# Reshaping a nanobody against a DUF1858 protein

The starting design is a 124-residue nanobody that lies against its target, a DUF1858 domain-containing protein from Chloroflexota, mainly through its long CDR3 loop and one face of its framework.

Target sequence: MAFSINSKLGDLIANEQAKAVLEKHLPGMSTHPQLAMAKGMTLKMIAAFPQAGLSPDKLKAIDEDLQKIA

Starting design: QVQLVESGGGLVQAGGSLTLSCVASGRISSSYMMGWFRQAPGKEREFVAAIALSSSSTNYADSVKGRFTISRDDAKNTVYLQMNSLKPEETAVYYCAAIGPSYRDYPFFFEFYWGQGTQVTVSS

Predicted structure:
């Protein structure tokens, strides 16, 4: 199963390796109180929020780590 | 606080079209995203579409891509969802959402603000 920043958050959180990548770069994301509502969104969609703290460099680093899993 | 009022729901035949509107009021800024979620009876509320207010960049759930279009009218603080080629399984309550800064001031936290929902029923 391949993962990327285009994967749904629900799919990333359901996989222990992908979840670990998210927590490495975004501590607290996998326990975010609003996560249940965001499960159908992708990291790429969430990066459109300035408050998410997902700079282009961070998004690229997450994507590279996710691709190593598959 | 943000208040959202949906309209445009109703009964439509399969294959038909419907336009939902969501009027936002209160503290809305360009740092917000607005969008649509839906919830069928007994199912989780699921993402449908969103538009970033800073860039007008749009995102869609795979199940609606190519059939649904989200747009906005800044002058009216209104977001629209054009739904074409509707399917009976898309029968649900459709909720407008605004997604913006959390007043808890964490970089990774944001809050969802919800309207009360508008019923869409797609008959076969």
């Amino acid at each position: 199963m391949a993962f990327s920043i285009n994967s749904k958050l629900g799919d990333l959180i359901a996989n222990e390796q992908a979840k670990a990548v998210l927590e490495k770069h975004l501590p607290g994301m996998s326990t975010h109180p609003q996560l249940a509502m965001a499960k159908g969104m992708t990291l790429k969609m969430i990066a459109a929020f300035p408050q998410a703290g997902l700079s282009p460099d961070k998004l690229k680093a997450i994507d590279e780590d996710l691709q190593k899993i598959a | 606080q943000v208040q959202l009022v949906e309209s445009g729901g109703g009964l439509v035949q399969a294959g038909g079209s419907l336009t939902l509107s969501c009027v936002a009021s209160g503290r809305i800024s360009s740092s917000y995203m607005m969008g649509w979620f839906r919830q069928a009876p007994g199912k989780e509320r699921e993402f449908v579409a969103a538009i970033a207010l800073s860039s007008s960049s749009t995102n869609y759930a795979d199940s609606v891509k190519g059939r649904f279009t989200i747009s906005r009218d800044d002058a009216k603080n209104t977001v629209y969802l054009q739904m074409n080629s509707l399917k009976p399984e898309e029968t649900a309550v459709y909720y407008c959402a605004a997604i913006g800064p959390s007043y808890r001031d964490y970089p990774f936290f944001f809050e969802f603000y919800w309207g009360q929902g508008t019923q869409v029923t797609v008959s076969s």

Numbering is sequential along each chain, not by an antibody scheme. Target residues are labelled as such, and all others are the nanobody's.

In CDR3, Phe108 rests on target Leu26 and Pro27, Phe109 and Phe110 meet target His32, and Phe112 touches target Gln34 and Ala38. Ile99 shares target Phe49 with Met33 of CDR1, while Asn59 of CDR2 sits on target Met45. From the framework, Arg45 and Trp114 contact target Met37, and Phe47 covers target Gly40, Met41 and Met45.

Nothing here is measured: the structures are predicted, and each change in binding reflects how a model rates that variant's interface. Each step builds on the best design so far and is compared with it.

## CDR3 and the surface around target Pro27 and His32

Step 1. What do Pro101Leu, Phe109Tyr and Phe110Leu do together in CDR3?

Result: Predicted binding is improved, and all three are kept. Pro101 touches only target Gln51, whereas Leu101 also reaches target Phe49 and Ala52 and hydrogen-bonds to that glutamine through its backbone. Tyr109 extends from target His32 to Pro33 and Gln34. Leu110 keeps its backbone hydrogen bond to target His32 and adds contact with target Ile46 and Phe49. The leucines plausibly cover this hydrophobic patch better, though the credit cannot be divided.

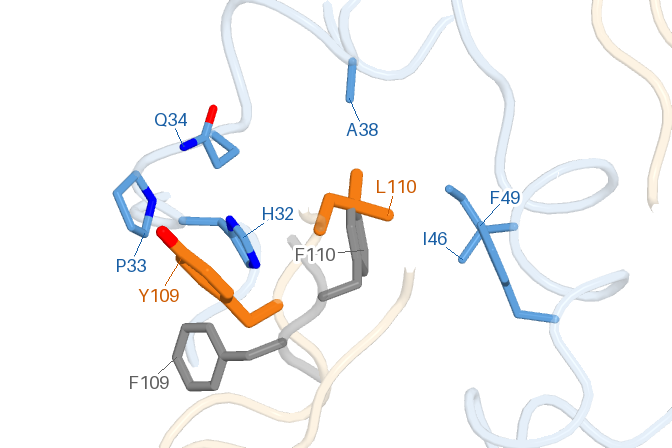
Phe110Leu and Phe109Tyr near target His32, Gln34, Ile46 and Phe49, with old side chains gray, new ones orange and target residues blue. Dashes in these pictures mark polar contacts in a single prediction; the text follows the consensus of the predictions, so the two can differ.

Step 2. How does the design respond to Asn59Leu in CDR2 and Pro107Trp in CDR3?

Result: Predicted binding is essentially unchanged, so neither is adopted. Leu59 sits on target Met45 just as asparagine does. Trp107 retains proline's contacts with target Pro27 and Gly28 but not Leu26. Phe108 gains a backbone hydrogen bond with target Pro27, while Leu101 and Tyr103 stop packing against target Gln51, so gains and losses may cancel.

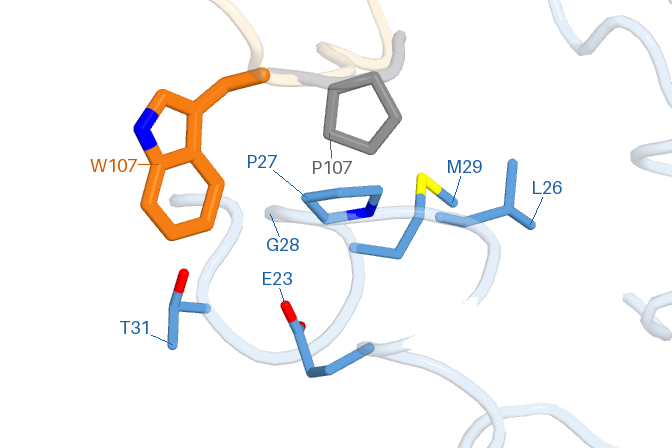
Pro107Trp beside target Leu26, Pro27 and Gly28.

Step 3. What about Tyr106Lys and Phe108Tyr in CDR3?

Result: The pair comes out ahead in the prediction and is carried forward. Tyr106 lies on target Gly28, His32 and Pro33, while Lys106 only grazes target Pro27. Going into this step, Phe108 contacts target Met29 and Ile46 and bonds through its backbone to target His32. Tyr108 instead nestles among target Leu26, Pro27, Met29 and Ala52, hydrogen-bonding to the backbones of that proline and alanine. Leu110 gains target Met29 but loses its bond to target His32. A ring with a hydroxyl probably suits this site, where nonpolar side chains lie next to available backbone.

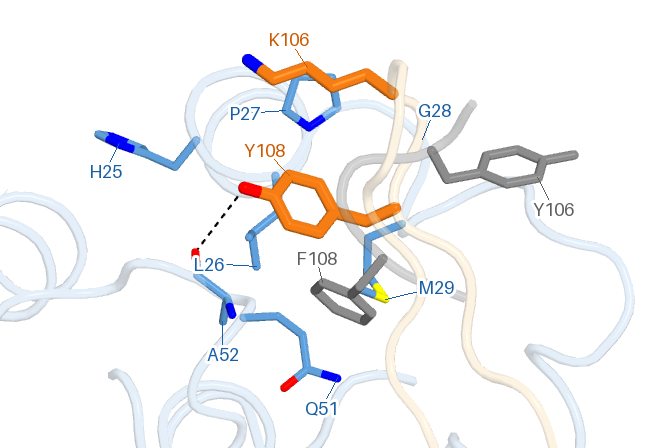
Phe108Tyr and Tyr106Lys with target Leu26, Pro27, Met29 and Ala52.

Step 4. What follows from Ser54Ala in CDR2 with Gly100Pro and Tyr108Gly in CDR3?

Result: Predicted affinity is far lower, and the set is dropped. The model cannot place this variant reliably, so its contacts are unknown. Ser54 and Gly100 only brush the target beforehand, whereas Tyr108 is well embedded. Losing its ring is a likely cause, although proline could also distort the loop.

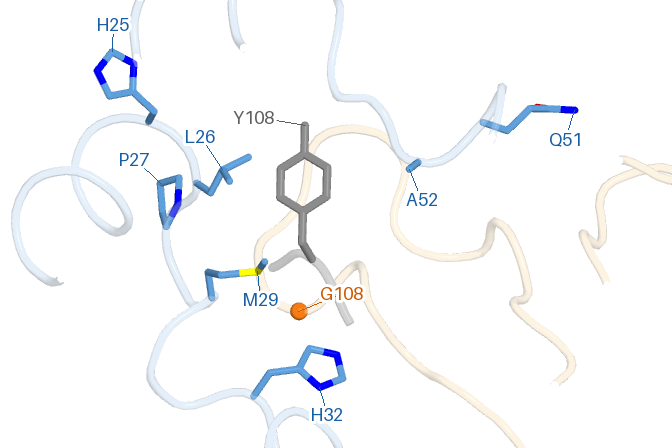
Tyr108Gly with target Leu26, Pro27, Met29 and Ala52.

Step 5. How do Asn59Asp in CDR2 and Pro107Leu, Tyr108Arg and Leu110Asp in CDR3 fare?

Result: They are computed to be strongly unfavorable and are discarded. No dependable binding arrangement emerges. Before the change, Asn59 touches target Met45, Pro107 touches target Gly28, and Leu110 sits among target Met29, His32, Ile46 and Phe49. Putting charges in the largely nonpolar sites of 108 and 110 may be costly, since charged groups resist giving up their water.

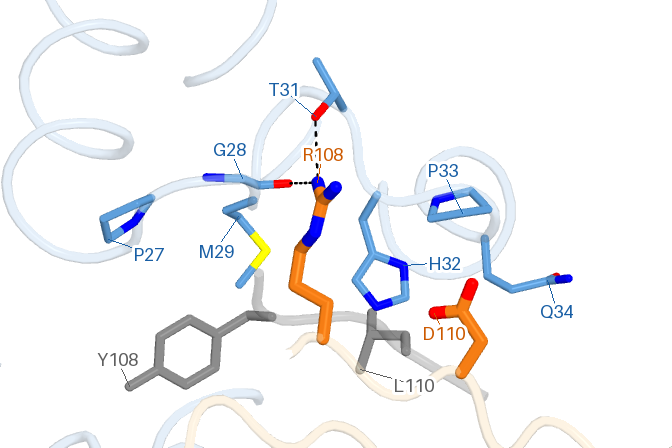
Tyr108Arg and Leu110Asp near target Pro27, Met29 and His32.

Step 6. What happens with Leu101Gly, Tyr108Trp, Tyr109Arg and Leu110Asn, all in CDR3?

Result: Predicted binding is greatly reduced, and none is retained. The placement is again uncertain. Both leucines on target Phe49 are gone, as are the tyrosines at target Pro27 and His32. Lost hydrophobic packing is a reasonable explanation, but no single substitution can be blamed.

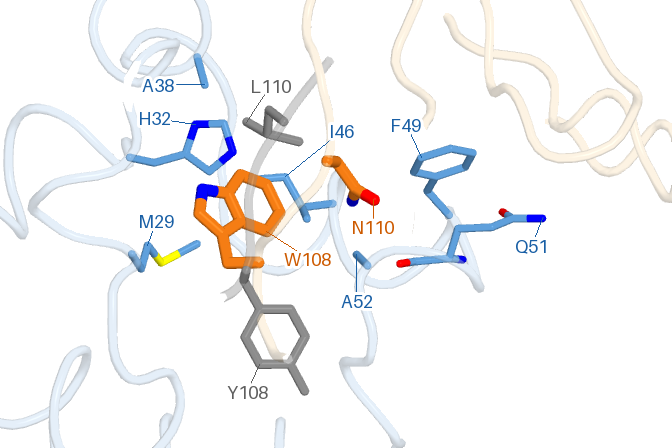
Tyr108Trp and Leu110Asn with target Met29, His32, Ile46 and Phe49.

Step 7. What does Pro107Arg do alone?

Result: Predicted affinity is higher, and Arg107 stays. Like proline, it lies against target Gly28, but it also hydrogen-bonds to target Thr31. The reach of this long polar side chain probably explains the gain, which comes despite Tyr109 losing contact with target Pro33.

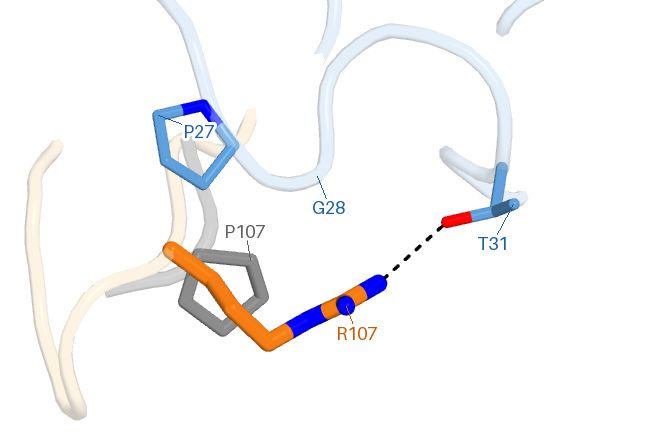
Pro107Arg beside target Pro27, Gly28 and Thr31.

## CDR1, CDR2 and the stretch from target Thr42 to Phe49

Step 8. What comes of Met33Val, Ser57Val and Gly100Ala, one in each CDR?

Result: The trio is computed to be favorable and joins the design. Val33 keeps methionine's contacts with target Met45 and Phe49 but gives up target Ala48. Val57 now covers that alanine, where serine has no stable contact. Ala100, like glycine, only skims target Phe49.

Elsewhere, Asn59 gains a hydrogen bond to the backbone of target Thr42. Phe47 leaves target Met45, Tyr108 leaves target Met29, and Leu101 loses its bond to target Gln51. The new CDR2 contacts may outweigh these losses.

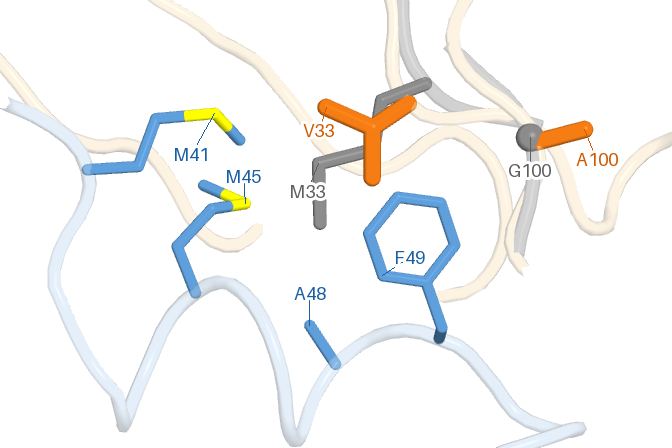
Met33Val and Gly100Ala with target Met45, Ala48 and Phe49.

Step 9. How does Ala52Ser in CDR2 compare?

Result: Predicted affinity is about level, so alanine remains. Either residue makes only glancing contact with target Met45 and Ala48, and the added hydroxyl finds no evident partner.

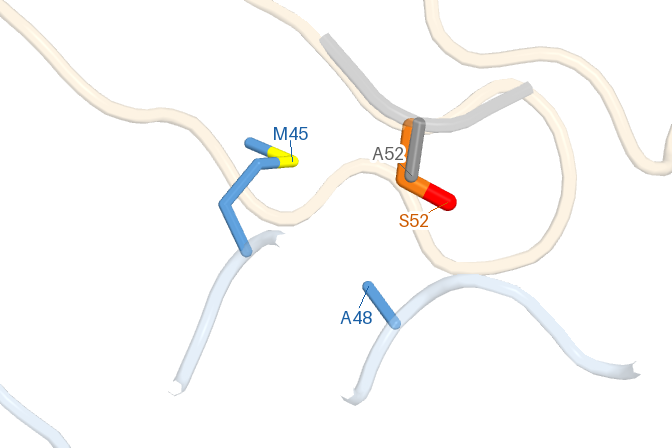
Ala52Ser near target Met45 and Ala48.

Step 10. What if Ala52Ser comes with Tyr32Trp in CDR1 and Ser102Met and Arg104Ala in CDR3?

Result: Predicted binding is improved, and all four are carried forward. Position 32 stays at the fringe of target Phe49, and position 52 at that of target Met45 and Ala48. Met102 just reaches target Gln51, and neither residue at 104 has a lasting contact. Ser54 even loses a hydrogen bond to target Ala48 and its contact with target Pro50. The contacts do not explain this gain.

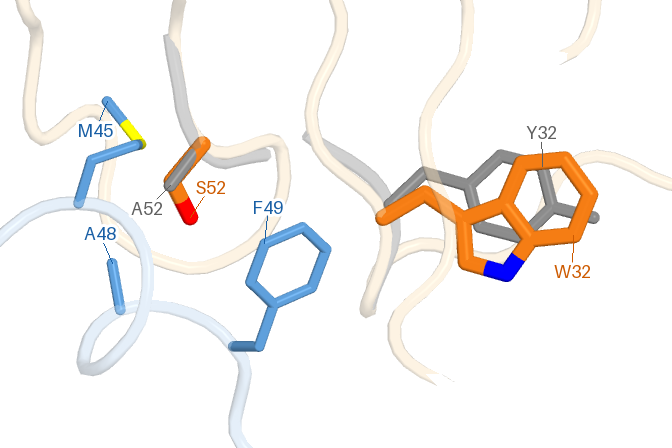
Ala52Ser and Tyr32Trp with target Met45, Ala48 and Phe49.

Step 11. What is the effect of Thr58Ser and Asn59Gly in CDR2?

Result: The pair comes out behind in the prediction and is set aside. Position 58 is marginal to target Met45 either way. Asn59 packs against target Thr42 and Met45 and bonds to the threonine's backbone, while glycine only brushes the methionine. The missing amide side chain is the likelier cause.

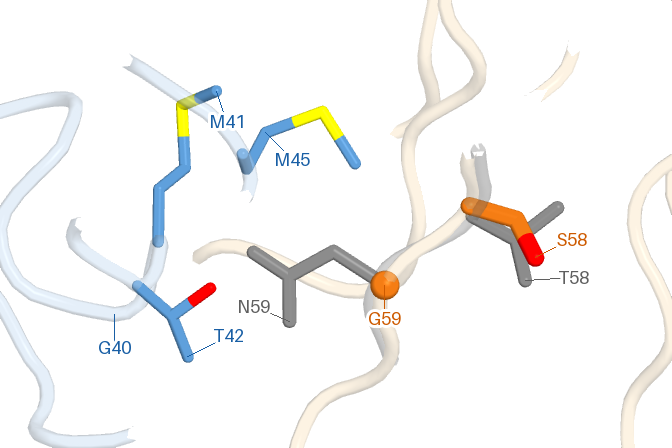
Asn59Gly and Thr58Ser beside target Thr42 and Met45.

Step 12. Where do Ser31Asn in CDR1, Asn59Leu in CDR2 and Tyr109Thr in CDR3 lead?

Result: Predicted affinity is much lower, and the best design so far stands. Asn31 keeps target Pro50 and adds target Gln51, Thr109 still touches target His32, and Ser52 gains a hydrogen bond to the backbone of target Ala48. Leu59 preserves the packing but cannot bond to target Thr42. That may be why leucine seems tolerated in step 2, when this bond has yet to form, though losing the Tyr109 ring could also matter.

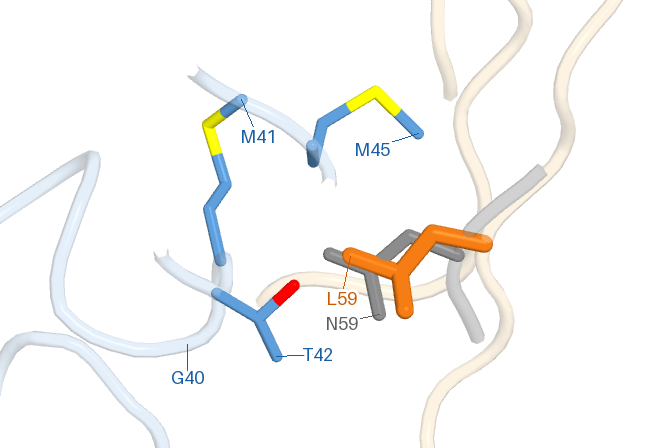
Asn59Leu with target Gly40, Met41, Thr42 and Met45.

Step 13. And Asn59Val by itself?

Result: Predicted binding is sharply reduced, so asparagine stays. Valine holds on to target Met45 but loses both packing and hydrogen bonding at target Thr42, and Val57 slips off target Ala48. This isolated change is the clearest sign that the amide matters. The fall is larger than with glycine in step 11, so valine's branched shape may also fit poorly.

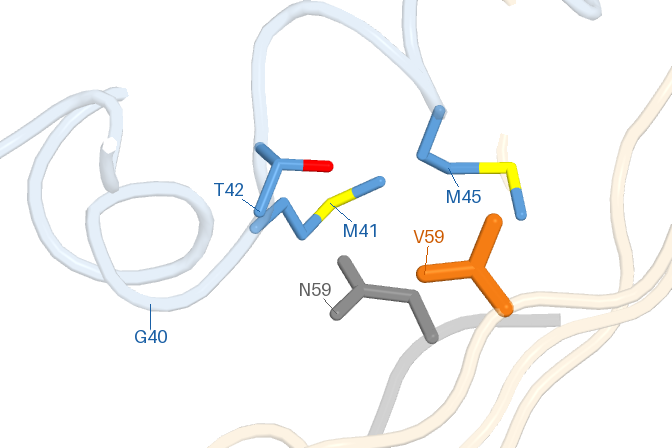
Asn59Val with target Gly40, Met41, Thr42 and Met45.

## CDR3 and its neighbors across the target face

Step 14. What do Val33Ile in CDR1, Ala50Val in CDR2 and Phe112Tyr in CDR3 bring?

Result: They are computed to be unfavorable and are left out. Ile33 touches target Met45 and Phe49 as valine does, and Val50 firms up a faint contact with target Met45. Tyr112 stays on target Gln34 and Met37, adding a hydrogen bond to the glutamine's backbone, and Tyr108 regains target Met29. However, Asn59 stops packing against target Thr42, and Ile99 leaves target Met41. The three larger side chains may nudge their neighbors out of place.

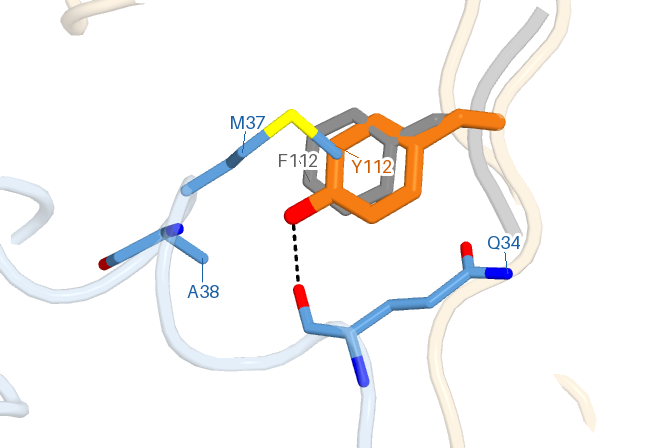
Phe112Tyr beside target Gln34, Met37 and Ala38.

Step 15. How does Ser52Val in CDR2 combine with Leu101Trp and Tyr109Gln in CDR3?

Result: This variant comes out far behind in the prediction and is not kept. Val52 settles on target Ala48 and Pro50. Trp101 retains target Phe49 and Ala52, leaves target Gln51, and reaches target Met29, Leu35, Ala38 and Ile46. Meanwhile Gln109 nearly loses target His32, and Val33, Arg45 and Val57 part from target Met45, Met37 and Ala48, respectively. The bulky tryptophan may win its contacts at the expense of the wider fit.

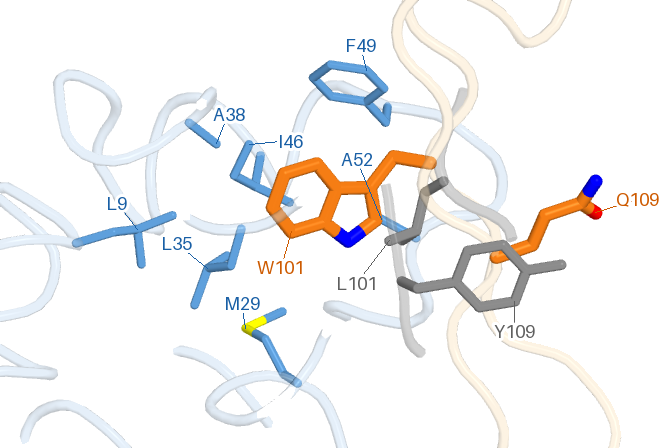
Leu101Trp and Tyr109Gln with target Met29, Leu35, Ile46 and Phe49.

Step 16. What about Trp32Phe in CDR1 with Arg107Leu and Tyr108Glu in CDR3?

Result: Predicted affinity is far lower, and the set is rejected. Position 32 remains peripheral to target Phe49, and Ala50 gains packing against target Met45. Leu107 touches target Pro27 and Gly28 but lacks arginine's bond to target Thr31. Glu108 keeps target Leu26 and the backbone bond with target Pro27, yet no longer packs against that proline or target Ala52. Both the lost hydrogen bond and the exchange of a ring for a charge probably contribute.

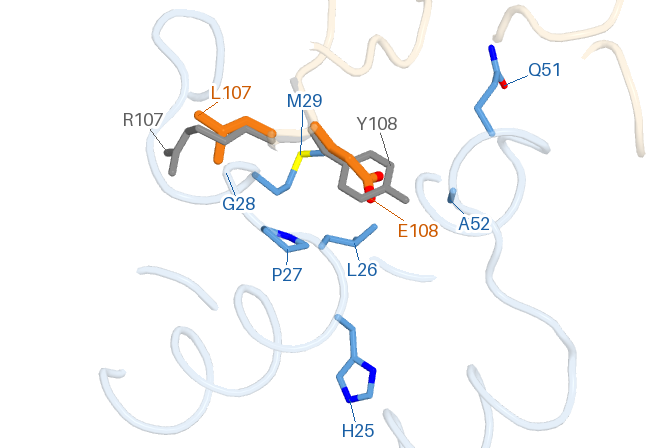
Tyr108Glu and Arg107Leu with target Leu26, Pro27, Gly28 and Ala52.

## The whole interface

The best design overall comes from step 10 and also carries the substitutions of steps 1, 3, 7 and 8. Its predicted affinity is far higher than the starting design's, and its interface is modelled with confidence.

Final design: QVQLVESGGGLVQAGGSLTLSCVASGRISSSWVMGWFRQAPGKEREFVAAISLSSSVTNYADSVKGRFTISRDDAKNTVYLQMNSLKPEETAVYYCAAIALMYADKRYYLEFYWGQGTQVTVSS

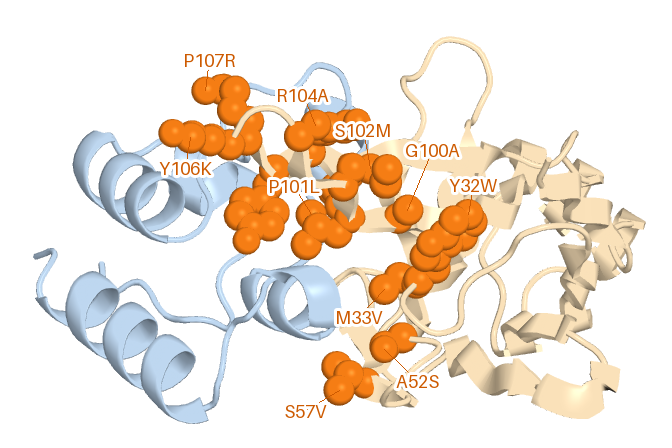
The final complex, with the target pale blue, the nanobody pale orange and side chains that differ from the start as orange spheres.

The predictions favor medium-sized hydrophobic side chains at the center: Val33, Ile99, Leu101 and Leu110 around target Phe49, with Val57 on target Ala48. Beside them, they favor tyrosines at 108, between target Pro27 and Ala52, and at 109, on target His32. These preferences are inferred from contacts and grouped substitutions. Unchanged residues complete the surface, with Phe37, Arg45, Phe112 and Trp114 around target Met37, Phe47 on target Gly40 and Met41, and Asp62 in a salt bridge with target Lys8.

Single substitutions support two polar choices: Arg107, which reaches target Thr31, and Asn59, once it bonds to the backbone of target Thr42.

The predictions argue against replacing that asparagine, and against combinations that put glycine or a charge at 108, a polar residue at 110, or glycine or tryptophan at 101. They also disfavor added bulk that makes new contacts while displacing established ones.